# A Minibinder on the Aromatic Face of a DUF1905 Protein

The target is a DUF1905 domain-containing protein from Pseudomonadota, and the binder is a 67-residue minibinder. All structures and binding outcomes described here are computed predictions, not measurements.

Target sequence: MRASIASSGTQSVYRFRAKLWRWSAGKTAWYFITLPAKVSREVRLVDAGPRRTGFGSLRVEVTLGSSTWQTSIFPSAPLKAYLLPVKAQVRKKEGLLEGRQMNVQLVVRRGG

Starting design: QRDMMGFSPEQRAVIAEVLEWAVANGAGKIDEARRLLERRLRRMPSASPSAKRAMRAFVDAPLENLQ

The starting design lies across target strands rich in aromatic side chains. From the binder's N-terminal loop, Met4 and Met5 reach target Trp21. Helix 1 runs past target Trp23 and Trp30 and the loop between them. Helix 3 covers target Phe32, Phe55 and Phe74, and makes polar contacts with target Arg59, Thr71 and Ser72. Each variant introduces mutations into the running best binder, initially this design.

## 1. Positions 53, 58 and 64

Helix 3 receives methionine in place of Arg53, tyrosine in place of Phe58 and isoleucine in place of Glu64. Arg53 grazes target Phe55, while Phe58 sits among target Trp23, Phe32 and Phe74. Glu64 forms a salt bridge with target Arg59 and a hydrogen bond with target Ser72.

The variant comes out behind in the prediction and is dropped. The binder cannot be placed reliably, so its new contacts are unknown. Losing the salt bridge or burying a hydroxyl among aromatic rings could each be costly.

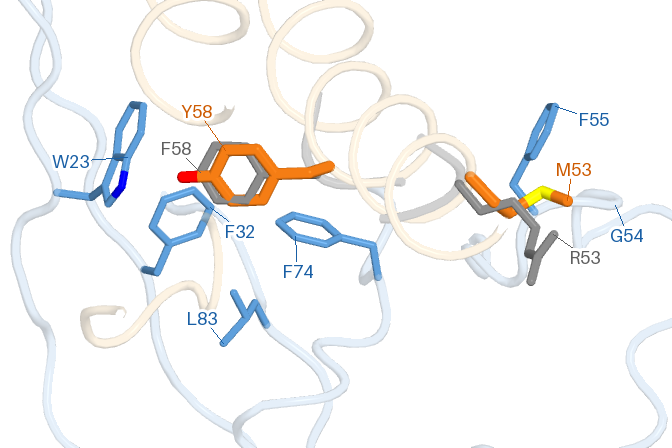
Tyrosine in place of Phe58 and methionine in place of Arg53, with old side chains gray, new ones orange, and target residues including Trp23, Phe32, Phe55 and Phe74 blue. In every panel, a dashed line is a polar contact in that particular model; some don't hold up in repeat predictions, and the text doesn't count them.

## 2. Position 62

The mutation is methionine in place of Pro62, a helix 3 residue that rests against target Trp30.

Predicted affinity is higher, and the variant becomes the running best. Met62 keeps Trp30 and also reaches target Phe32, Phe74 and Pro85. Elsewhere, binder Met4 gains a backbone hydrogen bond to target Ser76, while binder Asp3 loses its bond to target Trp23. The long, flexible side chain probably fills this hydrophobic patch better, and removing proline may also relax the helix.

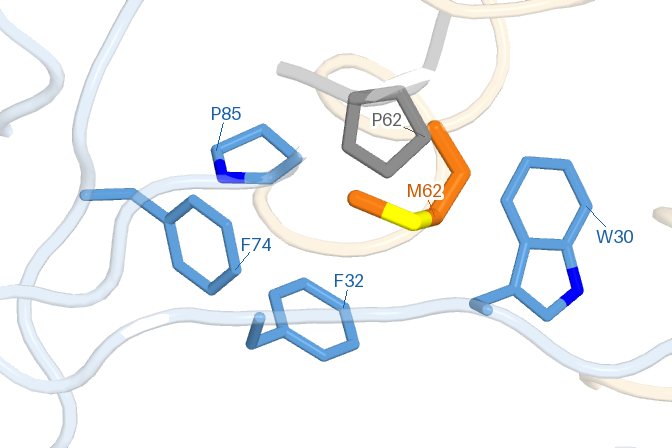
Methionine in place of Pro62, with target Trp30, Phe32, Phe74 and Pro85.

## 3. Position 5

The N-terminal loop takes proline in place of Met5, which in the running best touches target Trp21, Trp23, Phe32, Phe74 and Leu83.

This mutation is predicted to destabilize the complex and is not kept. Pro5 reaches only target Trp21 and Leu79, and binder Met4 loses its backbone bond to target Ser76. In this setting, the compact ring seems unable to replace the hydrophobic surface that methionine supplies.

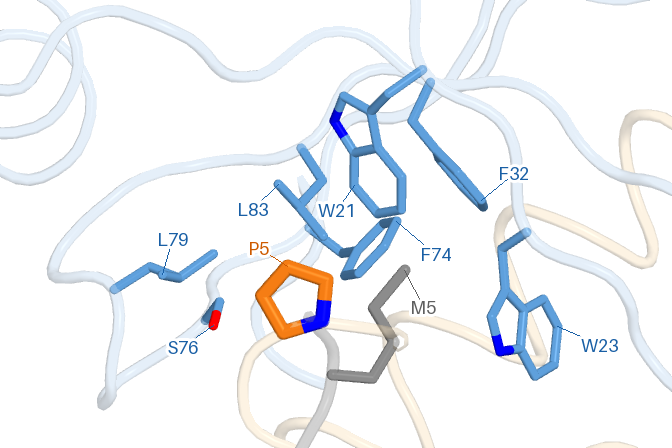
Proline in place of Met5, with target residues including Trp21, Trp23, Leu79 and Leu83.

## 4. Position 43

This variant has glutamate in place of Arg43, a helix 2 residue without lasting contact with the target.

Predicted affinity is essentially unchanged, and Arg43 stays. Glu43 also remains clear of the target, which probably explains why reversing the charge matters so little.

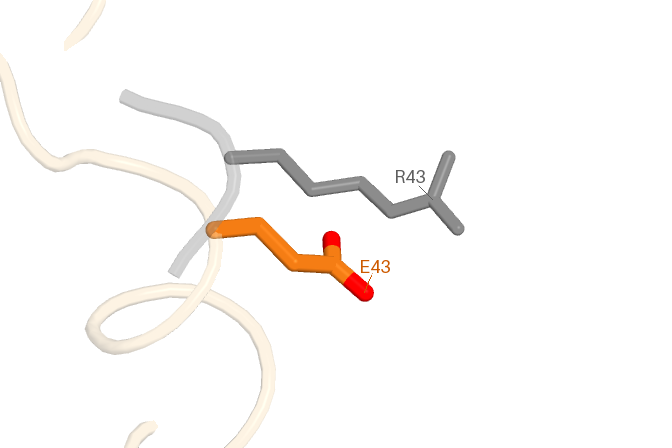
Glutamate in place of Arg43, with no target residue near enough to draw.

## 5. Position 23

Helix 1 receives leucine in place of Val23, which only brushes target Thr28 and Trp30.

The two designs come out level in the prediction, so valine remains. Leu23 settles against target Thr28, while binder Met4 loses its backbone bond to target Ser76. There appears to be room for a larger side chain, but little net benefit.

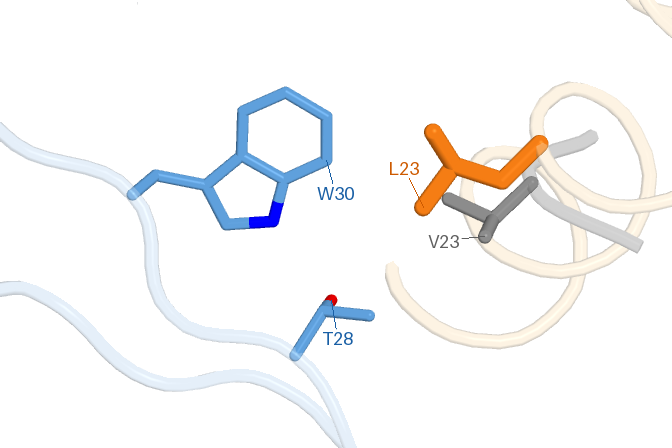
Leucine in place of Val23, beside target Thr28 and Trp30.

## 6. Position 20

Here the mutation is aspartate in place of Glu20 in helix 1. The glutamate lies against target Lys27 and hydrogen-bonds to the backbone of target Lys27 and Thr28, as well as to the Thr28 side chain.

The change is predicted to stabilize the complex and is carried forward. Asp20 preserves those bonds and adds contact with target Gly26, while binder Val23 meets target Trp30. The shorter side chain may present the same carboxylate to the loop with less flexibility to surrender on binding.

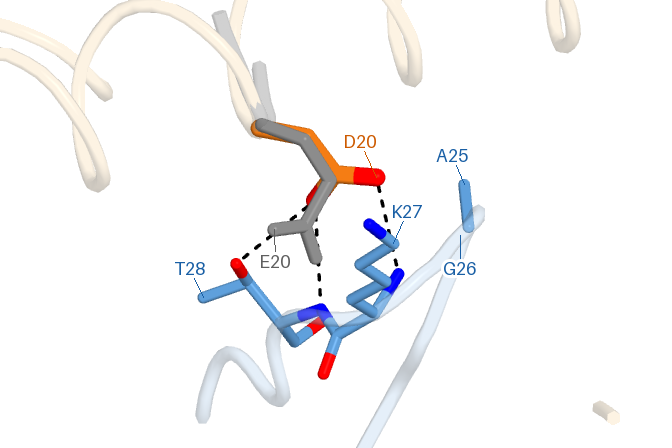
Aspartate in place of Glu20, at target Ala25, Gly26, Lys27 and Thr28.

## 7. Positions 2, 19 and 20

The variant combines glutamine in place of Arg2, methionine in place of Leu19 and lysine in place of Asp20. Arg2, in the N-terminal loop, has no regular partner. In helix 1, Leu19 touches target Trp30 and Asp20 holds the target loop at Lys27 and Thr28.

Predicted affinity is lower, and the running best stands. Gln2 stays free and Met19 keeps Trp30, but Lys20 lets go of the loop and the binder shifts. Lysine cannot accept hydrogen bonds as a carboxylate does, making it the likeliest cause, though it is not tested alone.

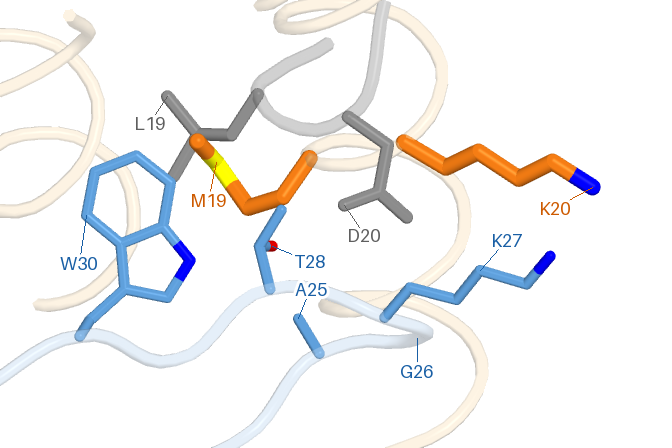
Lysine in place of Asp20 and methionine in place of Leu19, with target Ala25 through Thr28 and Trp30.

## 8. Position 50

Helix 3 takes arginine in place of Ser50, which lies at the fringe of target Phe55.

The prediction shows no appreciable difference, and serine is retained. Arg50 reaches target Thr53, a contact perhaps too peripheral to matter.

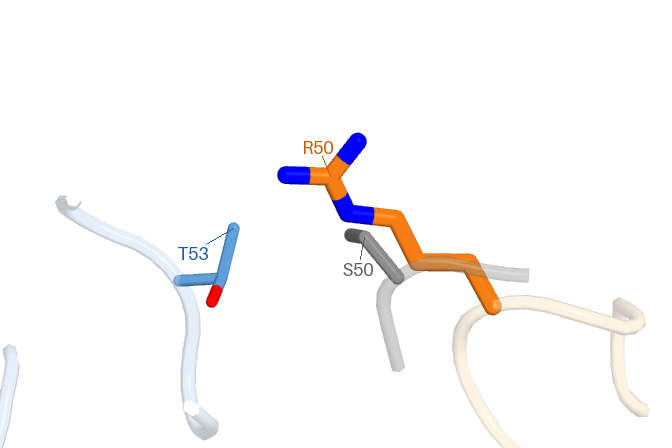
Arginine in place of Ser50, near target Thr53.

## 9. Positions 4, 20 and 64

The mutations are isoleucine in place of Met4, asparagine in place of Asp20 and glutamine in place of Glu64. Met4 touches target Trp21 and Trp23 and has a backbone bond to target Ser76. Asp20 engages target Gly26 through Thr28, and Glu64 pairs with target Arg59.

Together they are predicted to destabilize the complex, and none is kept. Ile4 adds target Phe32 and Leu83 to its contacts, but Asn20 retains only the bond to the target Thr28 side chain. Gln64 trades the salt bridge for hydrogen bonds to target Arg59 and Ser72. Neutralizing both carboxylates plausibly costs more than the extra packing returns.

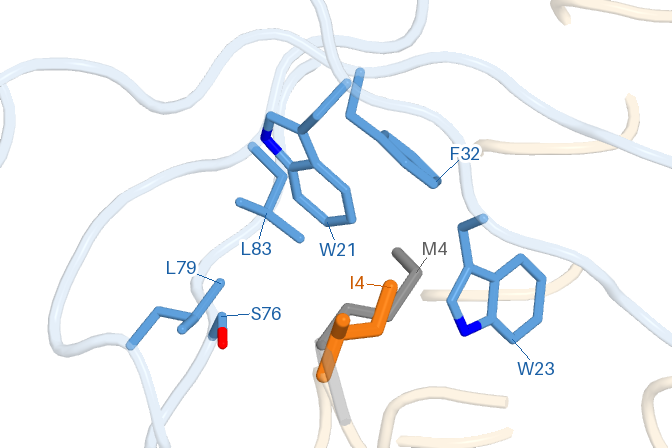
Isoleucine in place of Met4, with target residues including Trp21, Trp23, Phe32 and Leu83.

## 10. Positions 5, 20 and 54

This variant carries proline in place of Met5, glutamate in place of Asp20 and arginine in place of Ala54. Met5 now touches target Leu83, Asp20 bonds to target Lys27 and Thr28, and Ala54 in helix 3 meets target Phe55.

In the prediction it comes out behind, and it is set aside. Pro5 moves against target Pro78 and Leu79, Glu20 loses the bonds to target Thr28, and Arg54 finds no stable partner. The earlier single mutations at positions 5 and 20 suggest that either could contribute.

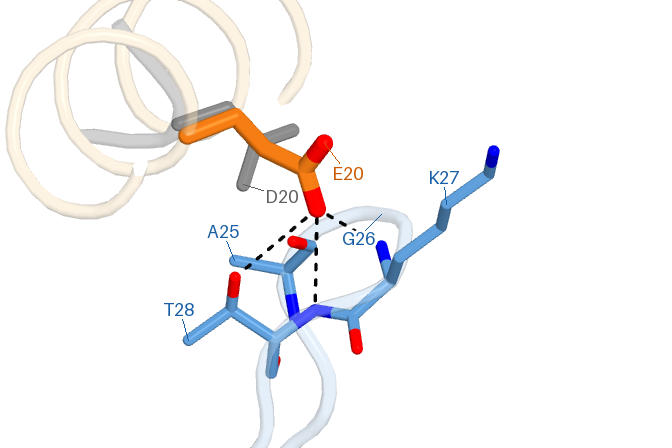
Glutamate in place of Asp20, beside target Ala25, Gly26, Lys27 and Thr28.

## 11. Positions 5, 53 and 61

Proline in place of Met5 is combined with alanine in place of Arg53 and isoleucine in place of Ala61. Met5 rests on target Leu83. In helix 3, Arg53 skims target Thr53 and Ala61 touches target Phe74.

Predicted affinity is far higher, and all three mutations enter the running best. Ile61 spans target Ser72 and Phe74, whereas Pro5 only grazes target Ser76 and Pro78, and Ala53 makes no lasting contact. Binder Met62 loses target Phe74 and Pro85. Fuller coverage of the strand surface by isoleucine is a plausible explanation, but no variant isolates it.

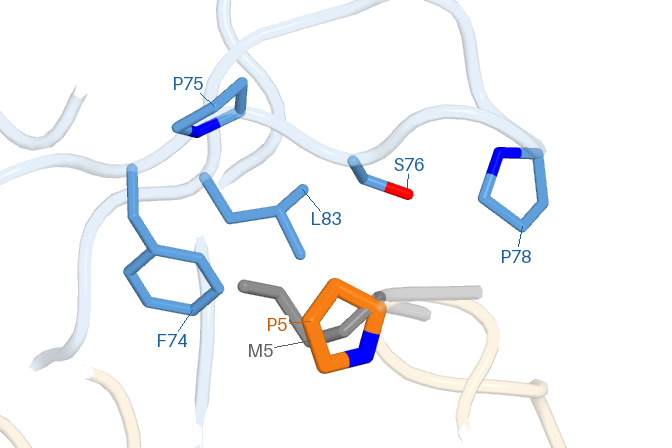
Proline in place of Met5, with target Phe74, Pro75, Ser76, Pro78 and Leu83.

## 12. Position 62

The mutation is phenylalanine in place of Met62, which now lies against target Trp30 and Phe32.

The variant comes out far behind in the prediction, so methionine stays. Phe62 keeps both partners and adds target Trp23, while binder Asn65 loses target Pro85. These contacts do not explain so large a loss. A rigid ring may fit poorly where methionine can bend.

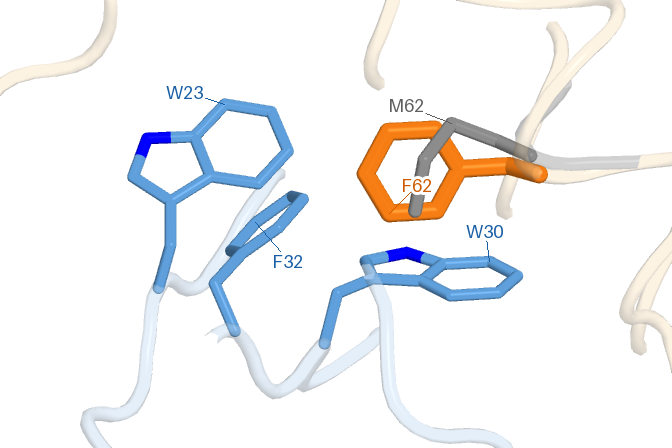
Phenylalanine in place of Met62, among target Trp23, Trp30 and Phe32.

## 13. Position 64

Helix 3 receives aspartate in place of Glu64, the salt-bridge partner of target Arg59.

The predicted stability of the complex is about the same, and glutamate remains. Asp64 keeps the salt bridge, suggesting that charge matters more here than side-chain length.

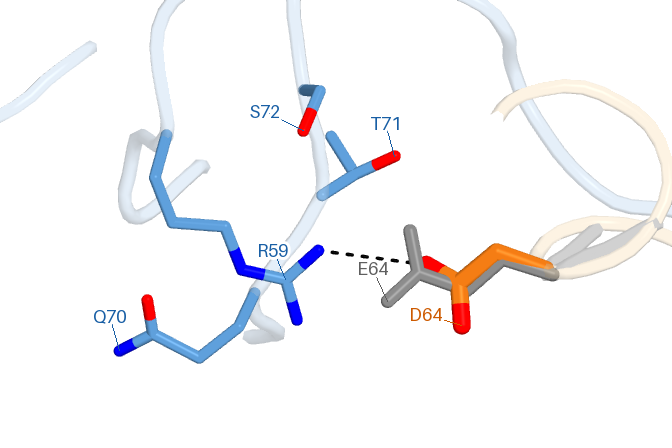
Aspartate in place of Glu64, with target Arg59, Gln70, Thr71 and Ser72.

## 14. Position 54

Arginine in place of Ala54 now appears alone. The alanine contacts target Phe55.

This variant comes out ahead in the prediction and becomes the running best. Arg54 lies against both target Phe55 and Phe74. Binder Pro5, Phe7 and Ala53 gain contacts with target Leu83, Phe74 and Phe55, respectively, although binder Met4 loses some packing. Arginine's long chain and flat, charged tip probably suit the aromatic rings. It makes no such contacts in variant 10, so the benefit may depend on its surroundings.

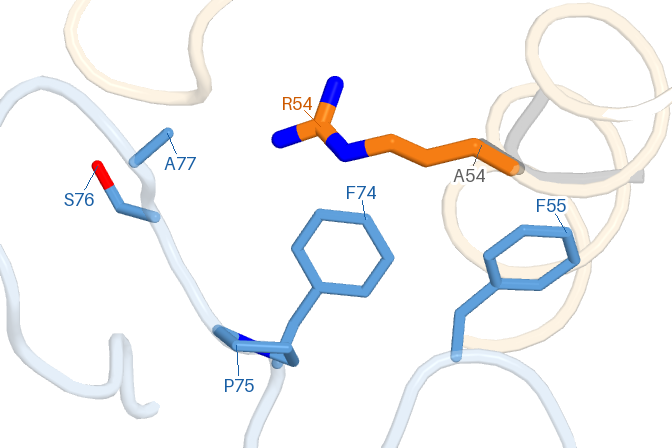
Arginine in place of Ala54, with target Phe55 and Phe74 through Ala77.

## 15. Position 50

The variant has valine in place of Ser50, which by now rests on target Phe55.

Predicted affinity hardly moves, and Ser50 stays. Val50 touches the same ring, so a more hydrophobic side chain seems to add little at this edge.

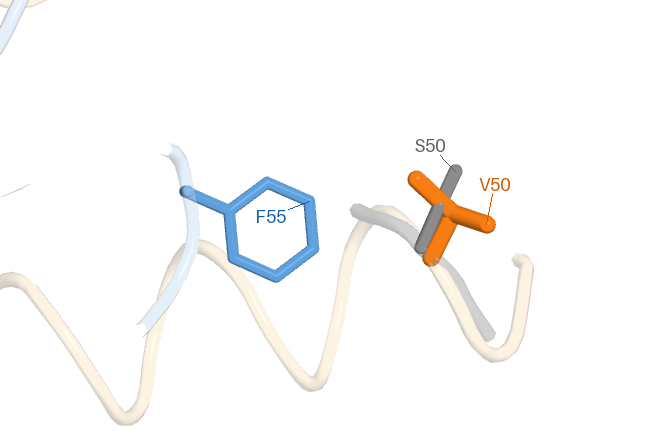
Valine in place of Ser50, beside target Phe55.

## 16. Position 53

Helix 3 takes phenylalanine in place of Ala53, another neighbor of target Phe55.

Neither design leads in the prediction, and alanine is retained. Phe53 meets the same target ring, and binder Ile61 gains target Ser57 and Pro85. The contacts do not reveal why this extra packing brings no advantage.

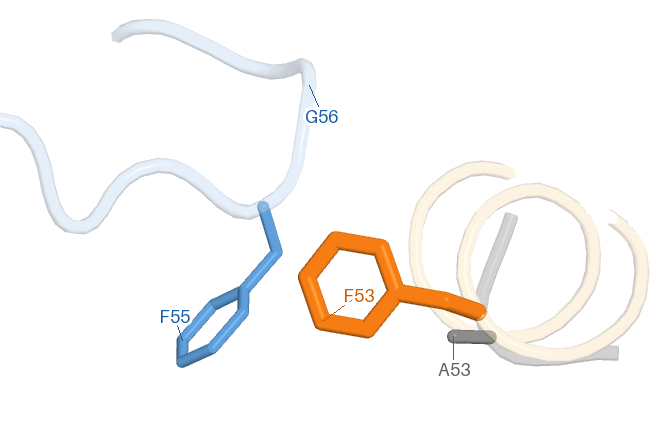
Phenylalanine in place of Ala53, with target Phe55 and Gly56.

## 17. Position 53

Arginine in place of Ala53 restores the starting residue where alanine touches target Phe55.

The variant comes out about even in the prediction and is not adopted. Arg53 has no persistent partner, while binder Ala57 picks up target Phe55. This suggests that removing the arginine contributes little to the gain in variant 11.

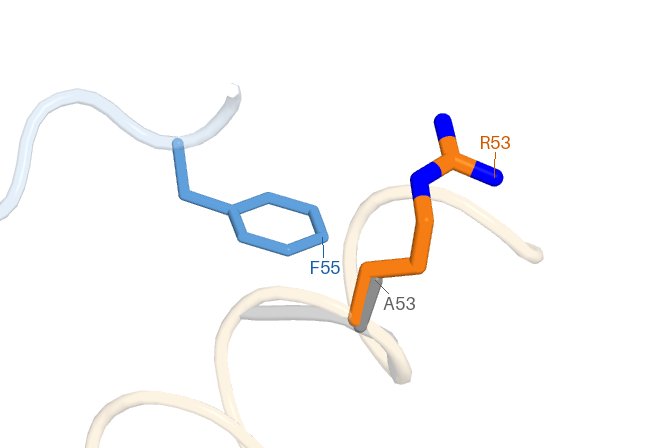
Arginine in place of Ala53, near target Phe55.

## The resulting design

The overall best is variant 14, which comes out far ahead of the starting design in the prediction and has a confidently modelled interface. It carries proline in place of Met5, aspartate in place of Glu20, alanine in place of Arg53, arginine in place of Ala54, isoleucine in place of Ala61 and methionine in place of Pro62.

Final sequence: QRDMPGFSPEQRAVIAEVLDWAVANGAGKIDEARRLLERRLRRMPSASPSAKARMRAFVDIMLENLQ

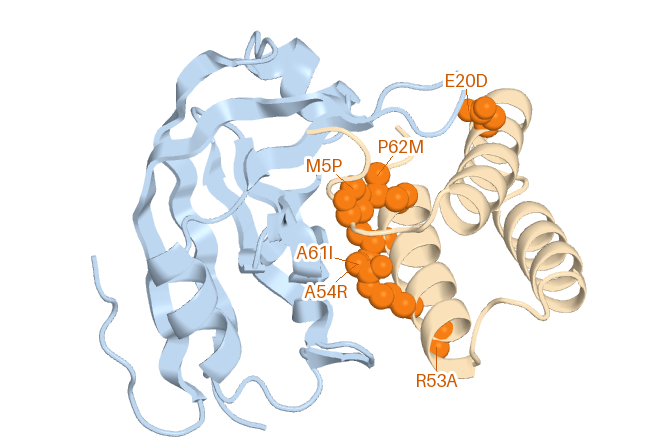
The whole final complex, with the target pale blue, the binder pale orange and side chains that differ from the start as orange spheres.

## What this target wants from a binder

The predictions favor a hydrophobic face on binder helix 3 that covers target Trp23, Trp30, Phe32 and Phe74. Phe58, Ile61 and Met62 provide it, with direct evidence for flexible methionine at position 62 and only shared evidence for isoleucine at 61. With that face in place, arginine is favored at binder position 54, where it spans target Phe55 and Phe74. Binder Met4, Leu19 and Val23 extend the nonpolar contact over target Trp21 and Trp30.

Acidic side chains are favored at the polar sites. Binder position 20 does best with aspartate against the target loop at Lys27 and Thr28, while position 64 accepts either acid opposite target Arg59. Binder positions 23, 43, 50 and 53 tolerate the mutations tried without predicted gain.

The predictions argue against proline and especially phenylalanine at binder position 62. Less certainly, because the mutations come in groups, they disfavor losing either carboxylate or placing tyrosine at 58. Proline at position 5 is unfavorable when tried alone, so its presence in the best design is no reason to copy it. Extra contacts are likewise an unreliable guide, since a side chain can touch more of this target and still lower predicted affinity.